# Nanobody variants against a Phyllobacteriaceae polynucleotide kinase

The target was a polynucleotide kinase from Phyllobacteriaceae, possibly a single domain of it.

Target sequence: MSGWIGVDFDRTLAVYNGWKGYNHLGEPIMPMVDRIKRWLANGVEVRIFTARWCDVENRQTLQTLMHAWLAKLDIPPLKITNEKDFDTIEIWDDIAVGVEPNTGQCRMGPTGRPLW

Starting nanobody (VHH), numbered sequentially: EVQLVESGGGLVQPGGSLRLSCAASGVDIEVLVMGWFRQAPGKGREFVATHFRVGGEGRTNYADSVKGRFTISRDNAGNSVYLQMNSLRAEDTAVYYCLFIIEGEPKKEDFDVYWGQGTQVTVSS

Here is the predicted structure of the unmutated complex.
Amino acid sequence: MSGWIGVDFDRTLAVYNGWKGYNHLGEPIMPMVDRIKRWLANGVEVRIFTARWCDVENRQTLQTLMHAWLAKLDIPPLKITNEKDFDTIEIWDDIAVGVEPNTGQCRMGPTGRPLW
Amino acid sequence: EVQLVESGGGLVQPGGSLRLSCAASGVDIEVLVMGWFRQAPGKGREFVATHFRVGGEGRTNYADSVKGRFTISRDNAGNSVYLQMNSLRAEDTAVYYCLFIIEGEPKKEDFDVYWGQGTQVTVSS
């Protein structure tokens, strides 16, 4: 598989109970951790796809903290981004709504808001 | 009170080498991450290299701009980190800062981040 899979951090990869500062990264969500490890073992590129990357002034510190968090789980340093590109193949995100291609139909339910 | 002191900076010609050192004092637990960042005049602080000591044998990570030229290492017995810089270029001119990350209190899921004062590296003919 060529290209990369984006995985959101808060509430997708790590437990999140509200903002507690940029030095605070929640406990790992092990089913998602295990999924990432399987992808990496199969040569799939994975990137952290996170809103935390919007803080441009603190990006380098955030990257180091997230790489430390990943290293504690025996995961190599992954690229971090908040942008798609032409090589993006999937996004895993708790707030995303899946759409059936070319139909405008939800493939997965919305985040609790009316569909209309 | 953790304090970090960098040394080893200076003036060097293009193609030359320097070895930076950073020593920590006041650390009484194992340091999770040791690393180097740099800041050129008028620019933001840029990642250079990190060494992670987790799960046995550590891991290293490098910025693409320095791969193959710079090598990070650490003293296994002490709290010192080094950056061997080879094949230096004018664009490597910057103040270099060391970084230590220590995992905070176990139940808080926090990291304590410490920076050194910086050491100047100037690459000029």

All structures and binding outcomes here are computed predictions, and none was measured in an experiment.

1. According to the structural model, T50I greatly decreased binding to the target. In the starting design, T50 of the binder's CDR2 only grazed target T64. Isoleucine replaces a hydroxyl with extra hydrocarbon bulk, which this spot may not accommodate, but the variant could not be placed reliably enough to tell. The starting design remained the parent.

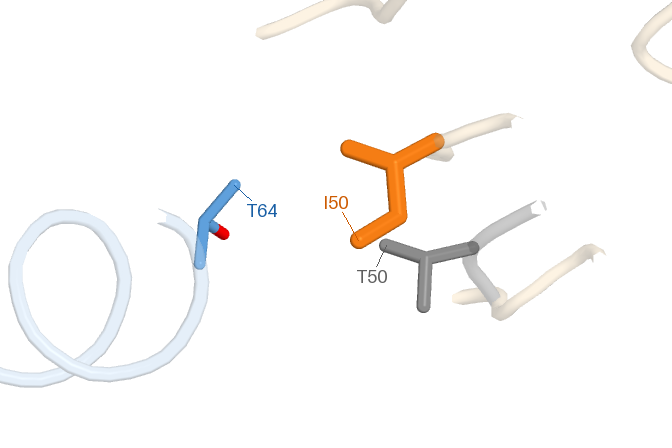
T50I near target T64, with the old side chain in gray, the new one in orange and target residues in blue. Throughout, dashed lines are the polar contacts of just the one model drawn; the text follows the consensus of the predictions, so the two can differ.

2. With G55N and E109W, predicted affinity improved over the parent. In CDR3, E109 had lain along target H24 to E27, its negative charge close to that of E27. W109 removed this likely repulsion and spread its ring across target G26, E27, P28, W69, K72 and L73, although the binder's backbone hydrogen bonds from positions 108 and 109 were lost. In CDR2, N55 formed a hydrogen bond to target D74, where glycine had made no stable contact. Either mutation could have contributed, and both were carried forward.

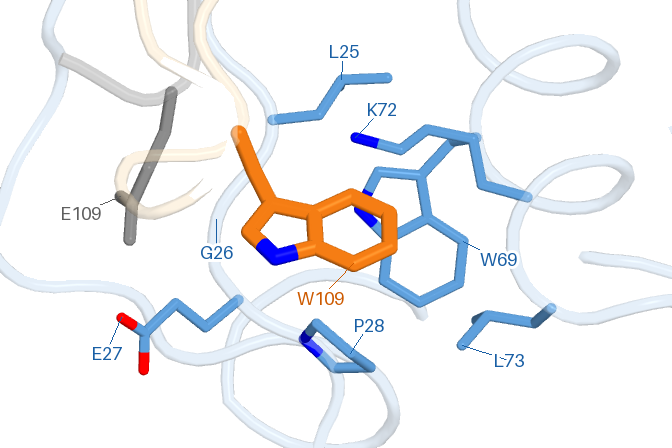
E109W with target L25 to P28, W69, K72 and L73.

3. The pair R59G and K107M amounted to a downgrade in predicted binding. R59 in CDR2 had brushed target D74, and glycine made no lasting contact. Position 107 in CDR3 stayed clear of the target as either residue. Nearby contacts shifted, with binder V54 trading target A71 for P76 and binder F52 reaching P77. Glycine may have loosened CDR2, but the two effects were not separated. Neither mutation was kept.

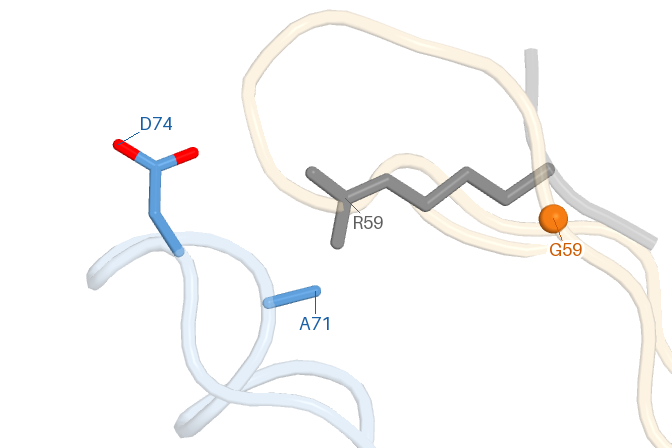
R59G with target A71 and D74.

4. Adding V113S to the binder was expected to make binding weaker. V113 in CDR3 had rested against target N23, T61 and L65, whereas serine only skimmed N23. The smaller, polar side chain probably left the hydrophobic surface around L65 less well covered. Valine stayed.

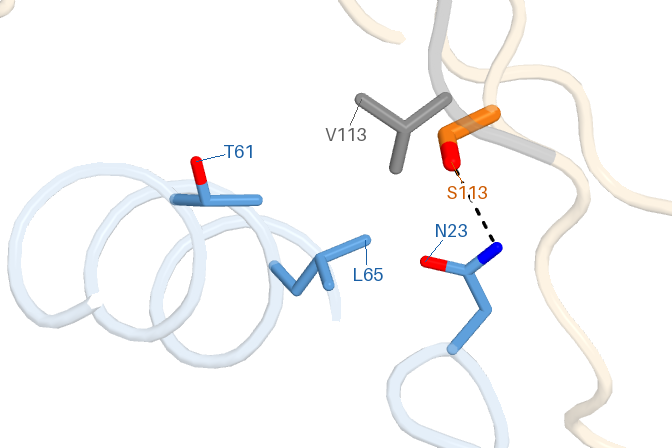
V113S with target N23, T61 and L65.

5. Against the parent, K108L with F111I likely lost on binding by a wide margin. The F111 ring in CDR3 had sat among target L25, L65, W69 and K72. Isoleucine retained W69 and picked up A68 but gave up the others. L108 made slight contact with target H24, where lysine had no consistent partner. Poorer filling of the site around binder position 111 is a plausible cause, though that mutation was not tried alone. Both were discarded.

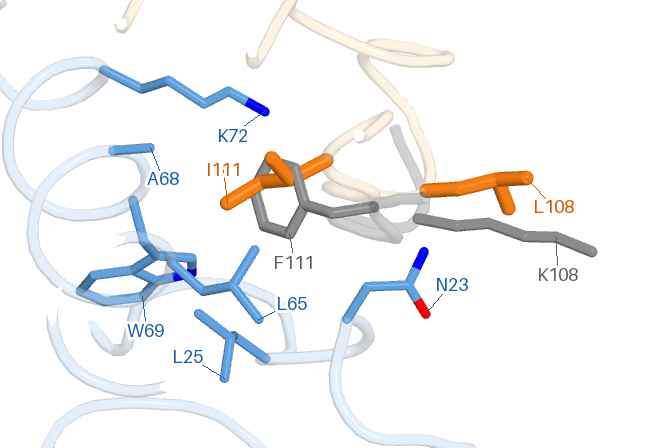
F111I and K108L with target N23, L25, L65, A68, W69 and K72.

6. The W109Y mutation left predicted affinity for the target about the same. Tyrosine covered target G26, E27, P28, W69 and K72 as tryptophan had, losing L73 while adding a backbone hydrogen bond to L25. Either aromatic ring seemed to suit this patch. The parent kept W109.

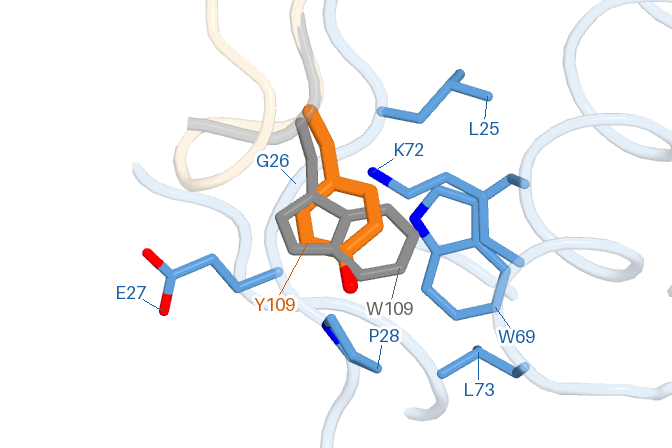
W109Y with target L25 to P28, W69, K72 and L73.

7. In the structural model, L99I left binding essentially unaffected. L99 in CDR3 had only marginal contact with target T64, and isoleucine had none that persisted. Exchanging similarly sized aliphatic residues at the edge of the interface apparently mattered little. Leucine was retained.

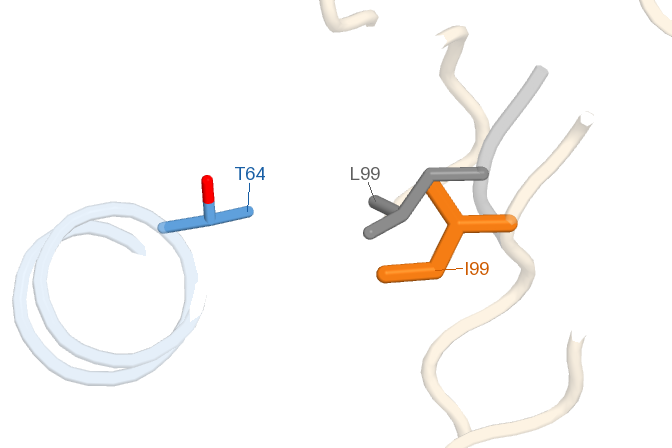
L99I beside target T64.

8. With L99G and E103W, predicted affinity fell far below that of the parent. In CDR3, E103 had leaned against target K72 and formed a salt bridge with it, while L99 had grazed target T64. Tryptophan cannot pair with that positive charge as glutamate does, and glycine may destabilize the base of the loop. With no dependable model of the complex, both explanations remained conjecture. The pair was dropped.

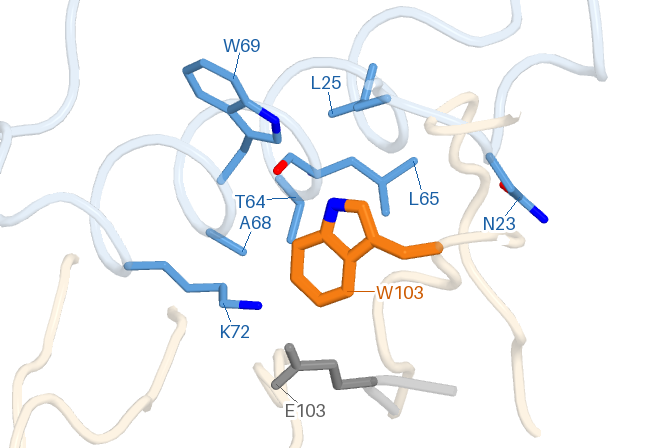
E103W, with the variant laid onto the parent's pose, near target residues including L65, A68, W69 and K72.

9. L32F came out as a neutral mutation for predicted binding. L32 in CDR1 had touched target K72, and phenylalanine reached both K72 and A68. There appeared to be room for a larger hydrophobic group against this helix, but no evident benefit. The parent was unchanged.

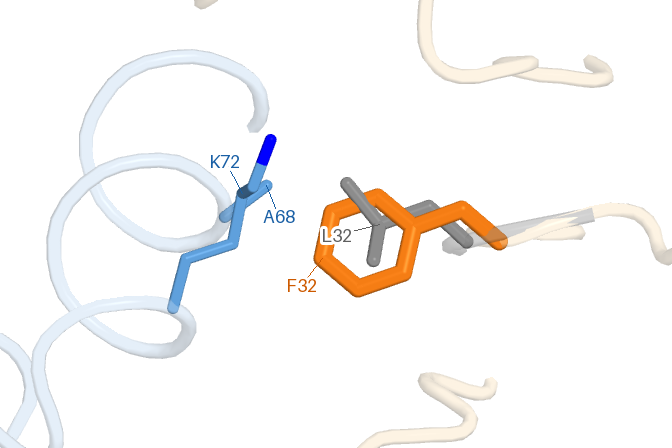
L32F with target A68 and K72.

10. Adding F52L was expected to make binding tighter. F52 in CDR2 had lain against target H67 and A68, and leucine shifted to A68 and A71. Elsewhere, the backbone of binder framework residue F47 gained a hydrogen bond to target Q60, and binder D110 gained one to the backbone of target L25. The smaller side chain may have fitted better against the two alanines, letting the whole binder settle. This variant became the parent.

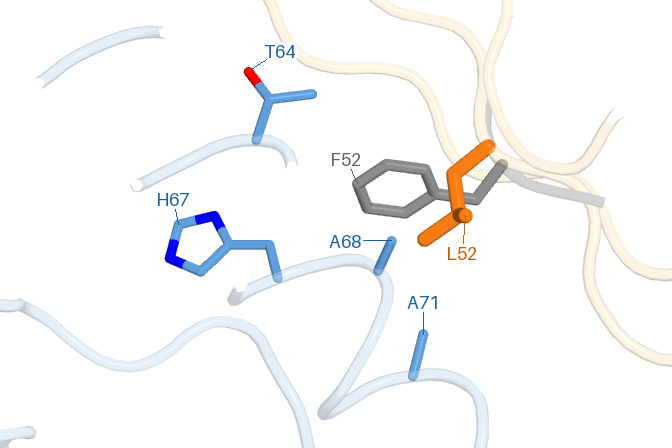
F52L with target T64, H67, A68 and A71.

11. Against the parent, L99Y likely lost on binding. Like leucine, tyrosine made only glancing contact with target T64. Binder W109 gained a backbone hydrogen bond to target L25, but the bonds from binder F47 and D110 that had appeared with F52L were lost, as was the contact of binder L32 with target A68. The bulky ring may have disturbed how the binder sat. It was not kept.

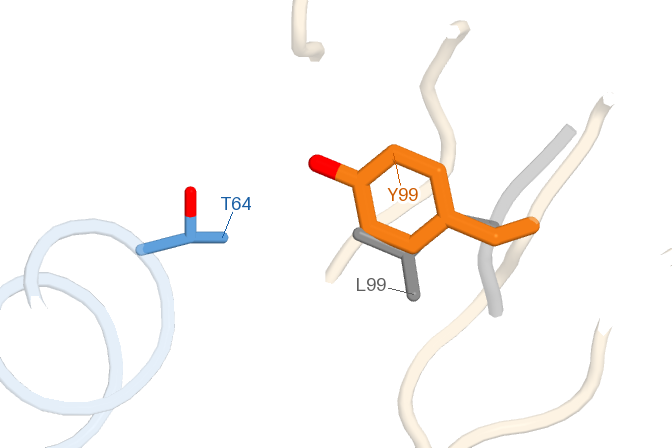
L99Y beside target T64.

12. The R59F and I101W mutations together compromised predicted affinity. R59 had loosely skirted target A71 and I75 to P77, while phenylalanine settled on P77. In CDR3, W101 contacted target L65 just as isoleucine had. Binder T50, L52 and F111 gained contacts along the target's helix, but framework F37 and F47 lost their hold on target Q60, and binder L32 left A68. Added bulk may have tilted the binder, though neither mutation could be singled out. Both were dropped.

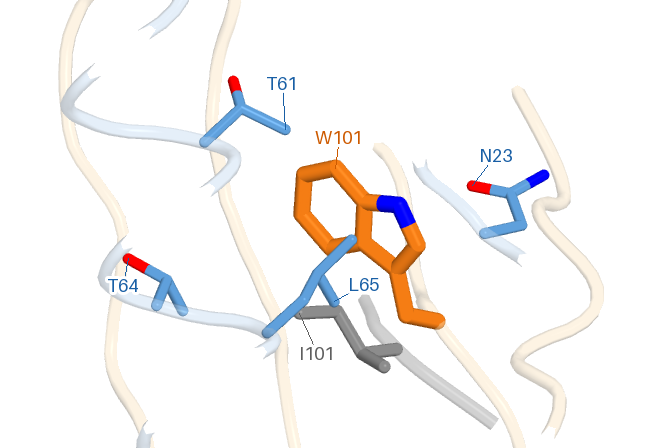
I101W with target N23, T61, T64 and L65.

13. According to the structural model, K107N increased binding to the target. K107 in CDR3 had made no persistent contact, and asparagine only brushed target G26 and E27. Such light contact does not explain the gain, which might instead reflect the shape of the loop. N107 was carried forward.

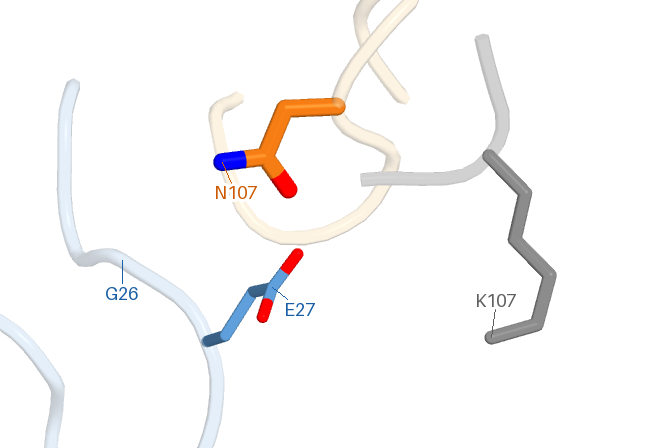
K107N near target G26 and E27, with the old binder laid onto the new pose.

14. With V113L, predicted affinity stayed about level with the parent. In this parent, V113 lay only loosely against target Y22, N23 and L65. Leucine made firmer contact with N23 and L65 and preserved the hydrophobic character that serine had lacked, but the extra reach brought no clear gain. Valine remained in the parent.

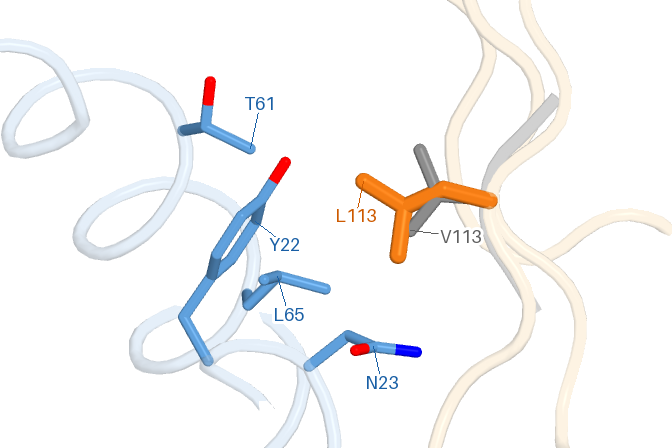
V113L with target Y22, N23, T61 and L65.

15. The pair V54R and F111R was a major downgrade in predicted binding. V54 in CDR2 had rested on target A71. F111 had nestled among target L25, L65, W69 and K72, with its backbone hydrogen bonded to N23. Arginines would bring positive charge onto largely nonpolar surfaces near target K72, a likely mismatch. The variant had no trustworthy placement to confirm this or to apportion the loss, and it was discarded.

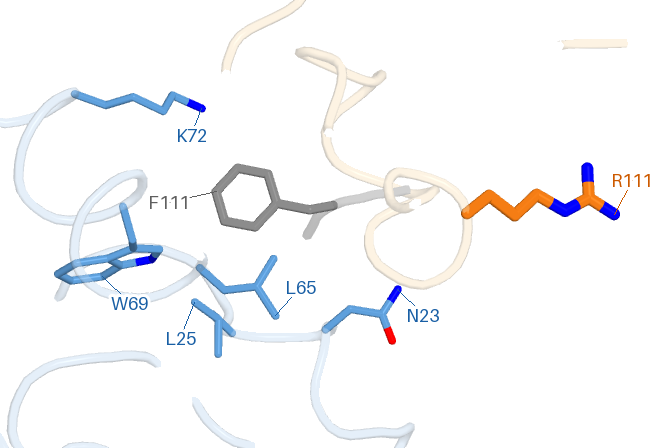
F111R, with the variant laid onto the parent's pose, among target N23, L25, L65, W69 and K72.

16. Adding L32A was expected to make binding much weaker. L32 had been in contact with target A68, which alanine no longer reached, and binder W109 lost a backbone hydrogen bond to target G26. Since phenylalanine had been tolerated, this position seemed to need hydrophobic bulk, perhaps to support CDR3 as well as to meet the helix. Leucine stayed.

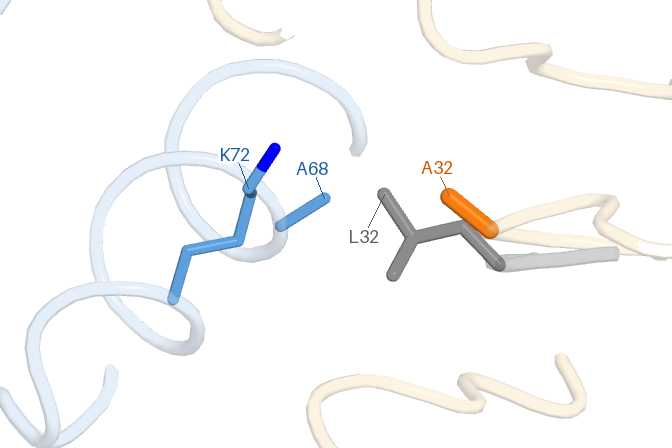
L32A with target A68 and K72.

17. Against the parent, K108P with V113L likely won on binding. P108 preserved the hydrogen bond from the binder's backbone to target K72, and L113 again lay against target N23 and L65. V113L alone had been neutral in the same parent, so the gain pointed to proline, by itself or in combination. Proline may have stiffened CDR3 in its bound shape, and it also removed a positive charge near target K72. Both mutations were kept.

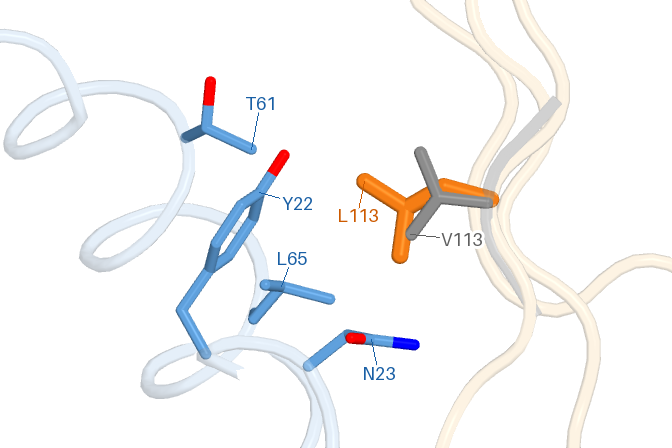
V113L with target Y22, N23, T61 and L65.

That last variant was the best overall. It carried F52L, G55N, K107N, K108P, E109W and V113L, and was predicted to bind far better than the starting design, with a confidently modelled interface.

Final sequence: EVQLVESGGGLVQPGGSLRLSCAASGVDIEVLVMGWFRQAPGKGREFVATHLRVNGEGRTNYADSVKGRFTISRDNAGNSVYLQMNSLRAEDTAVYYCLFIIEGEPNPWDFDLYWGQGTQVTVSS

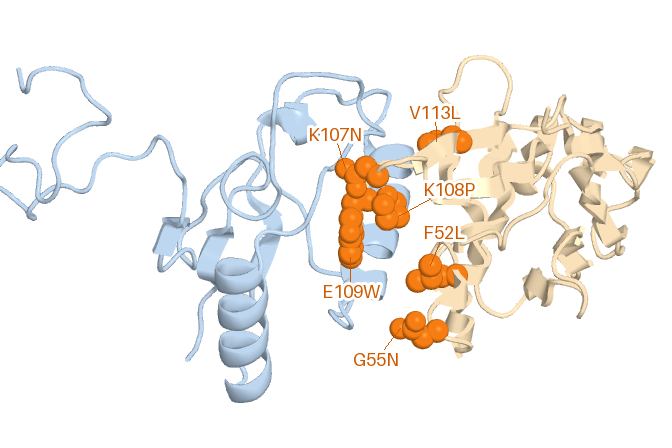
The final complex, with the target in pale blue, the binder in pale orange and side chains that differ from the start as orange spheres.

The predictions favored a binder whose CDR3 covers the target's N23 to P28 loop and the neighboring helix face at L65, W69, K72 and L73. On the binder, that meant an aromatic residue at 109, either tryptophan or tyrosine, and phenylalanine at 111, with valine or leucine at 113 and I101 beside target L65. Polar anchors came from binder E103 pairing with target K72, D110 bonding to the target's H24 to G26 stretch, and the backbone of F111 bonding to target N23. Asparagine at 107 and proline at 108 were favored, possibly for loop shape.

Along the target's helix, the models preferred leucine or phenylalanine at binder position 32 and leucine at 52, both against A68. Binder V54 lay by target A71 and K72, and framework F37 and F47 met target Q60.

The predictions argued against shrinking binder position 32 to alanine or 113 to serine, and against isoleucine at 50 or tyrosine at 99. Replacements of binder V54, R59, I101, E103 and F111 also fared poorly, but each was tested only alongside another mutation, so the case for preserving any one of them is less certain.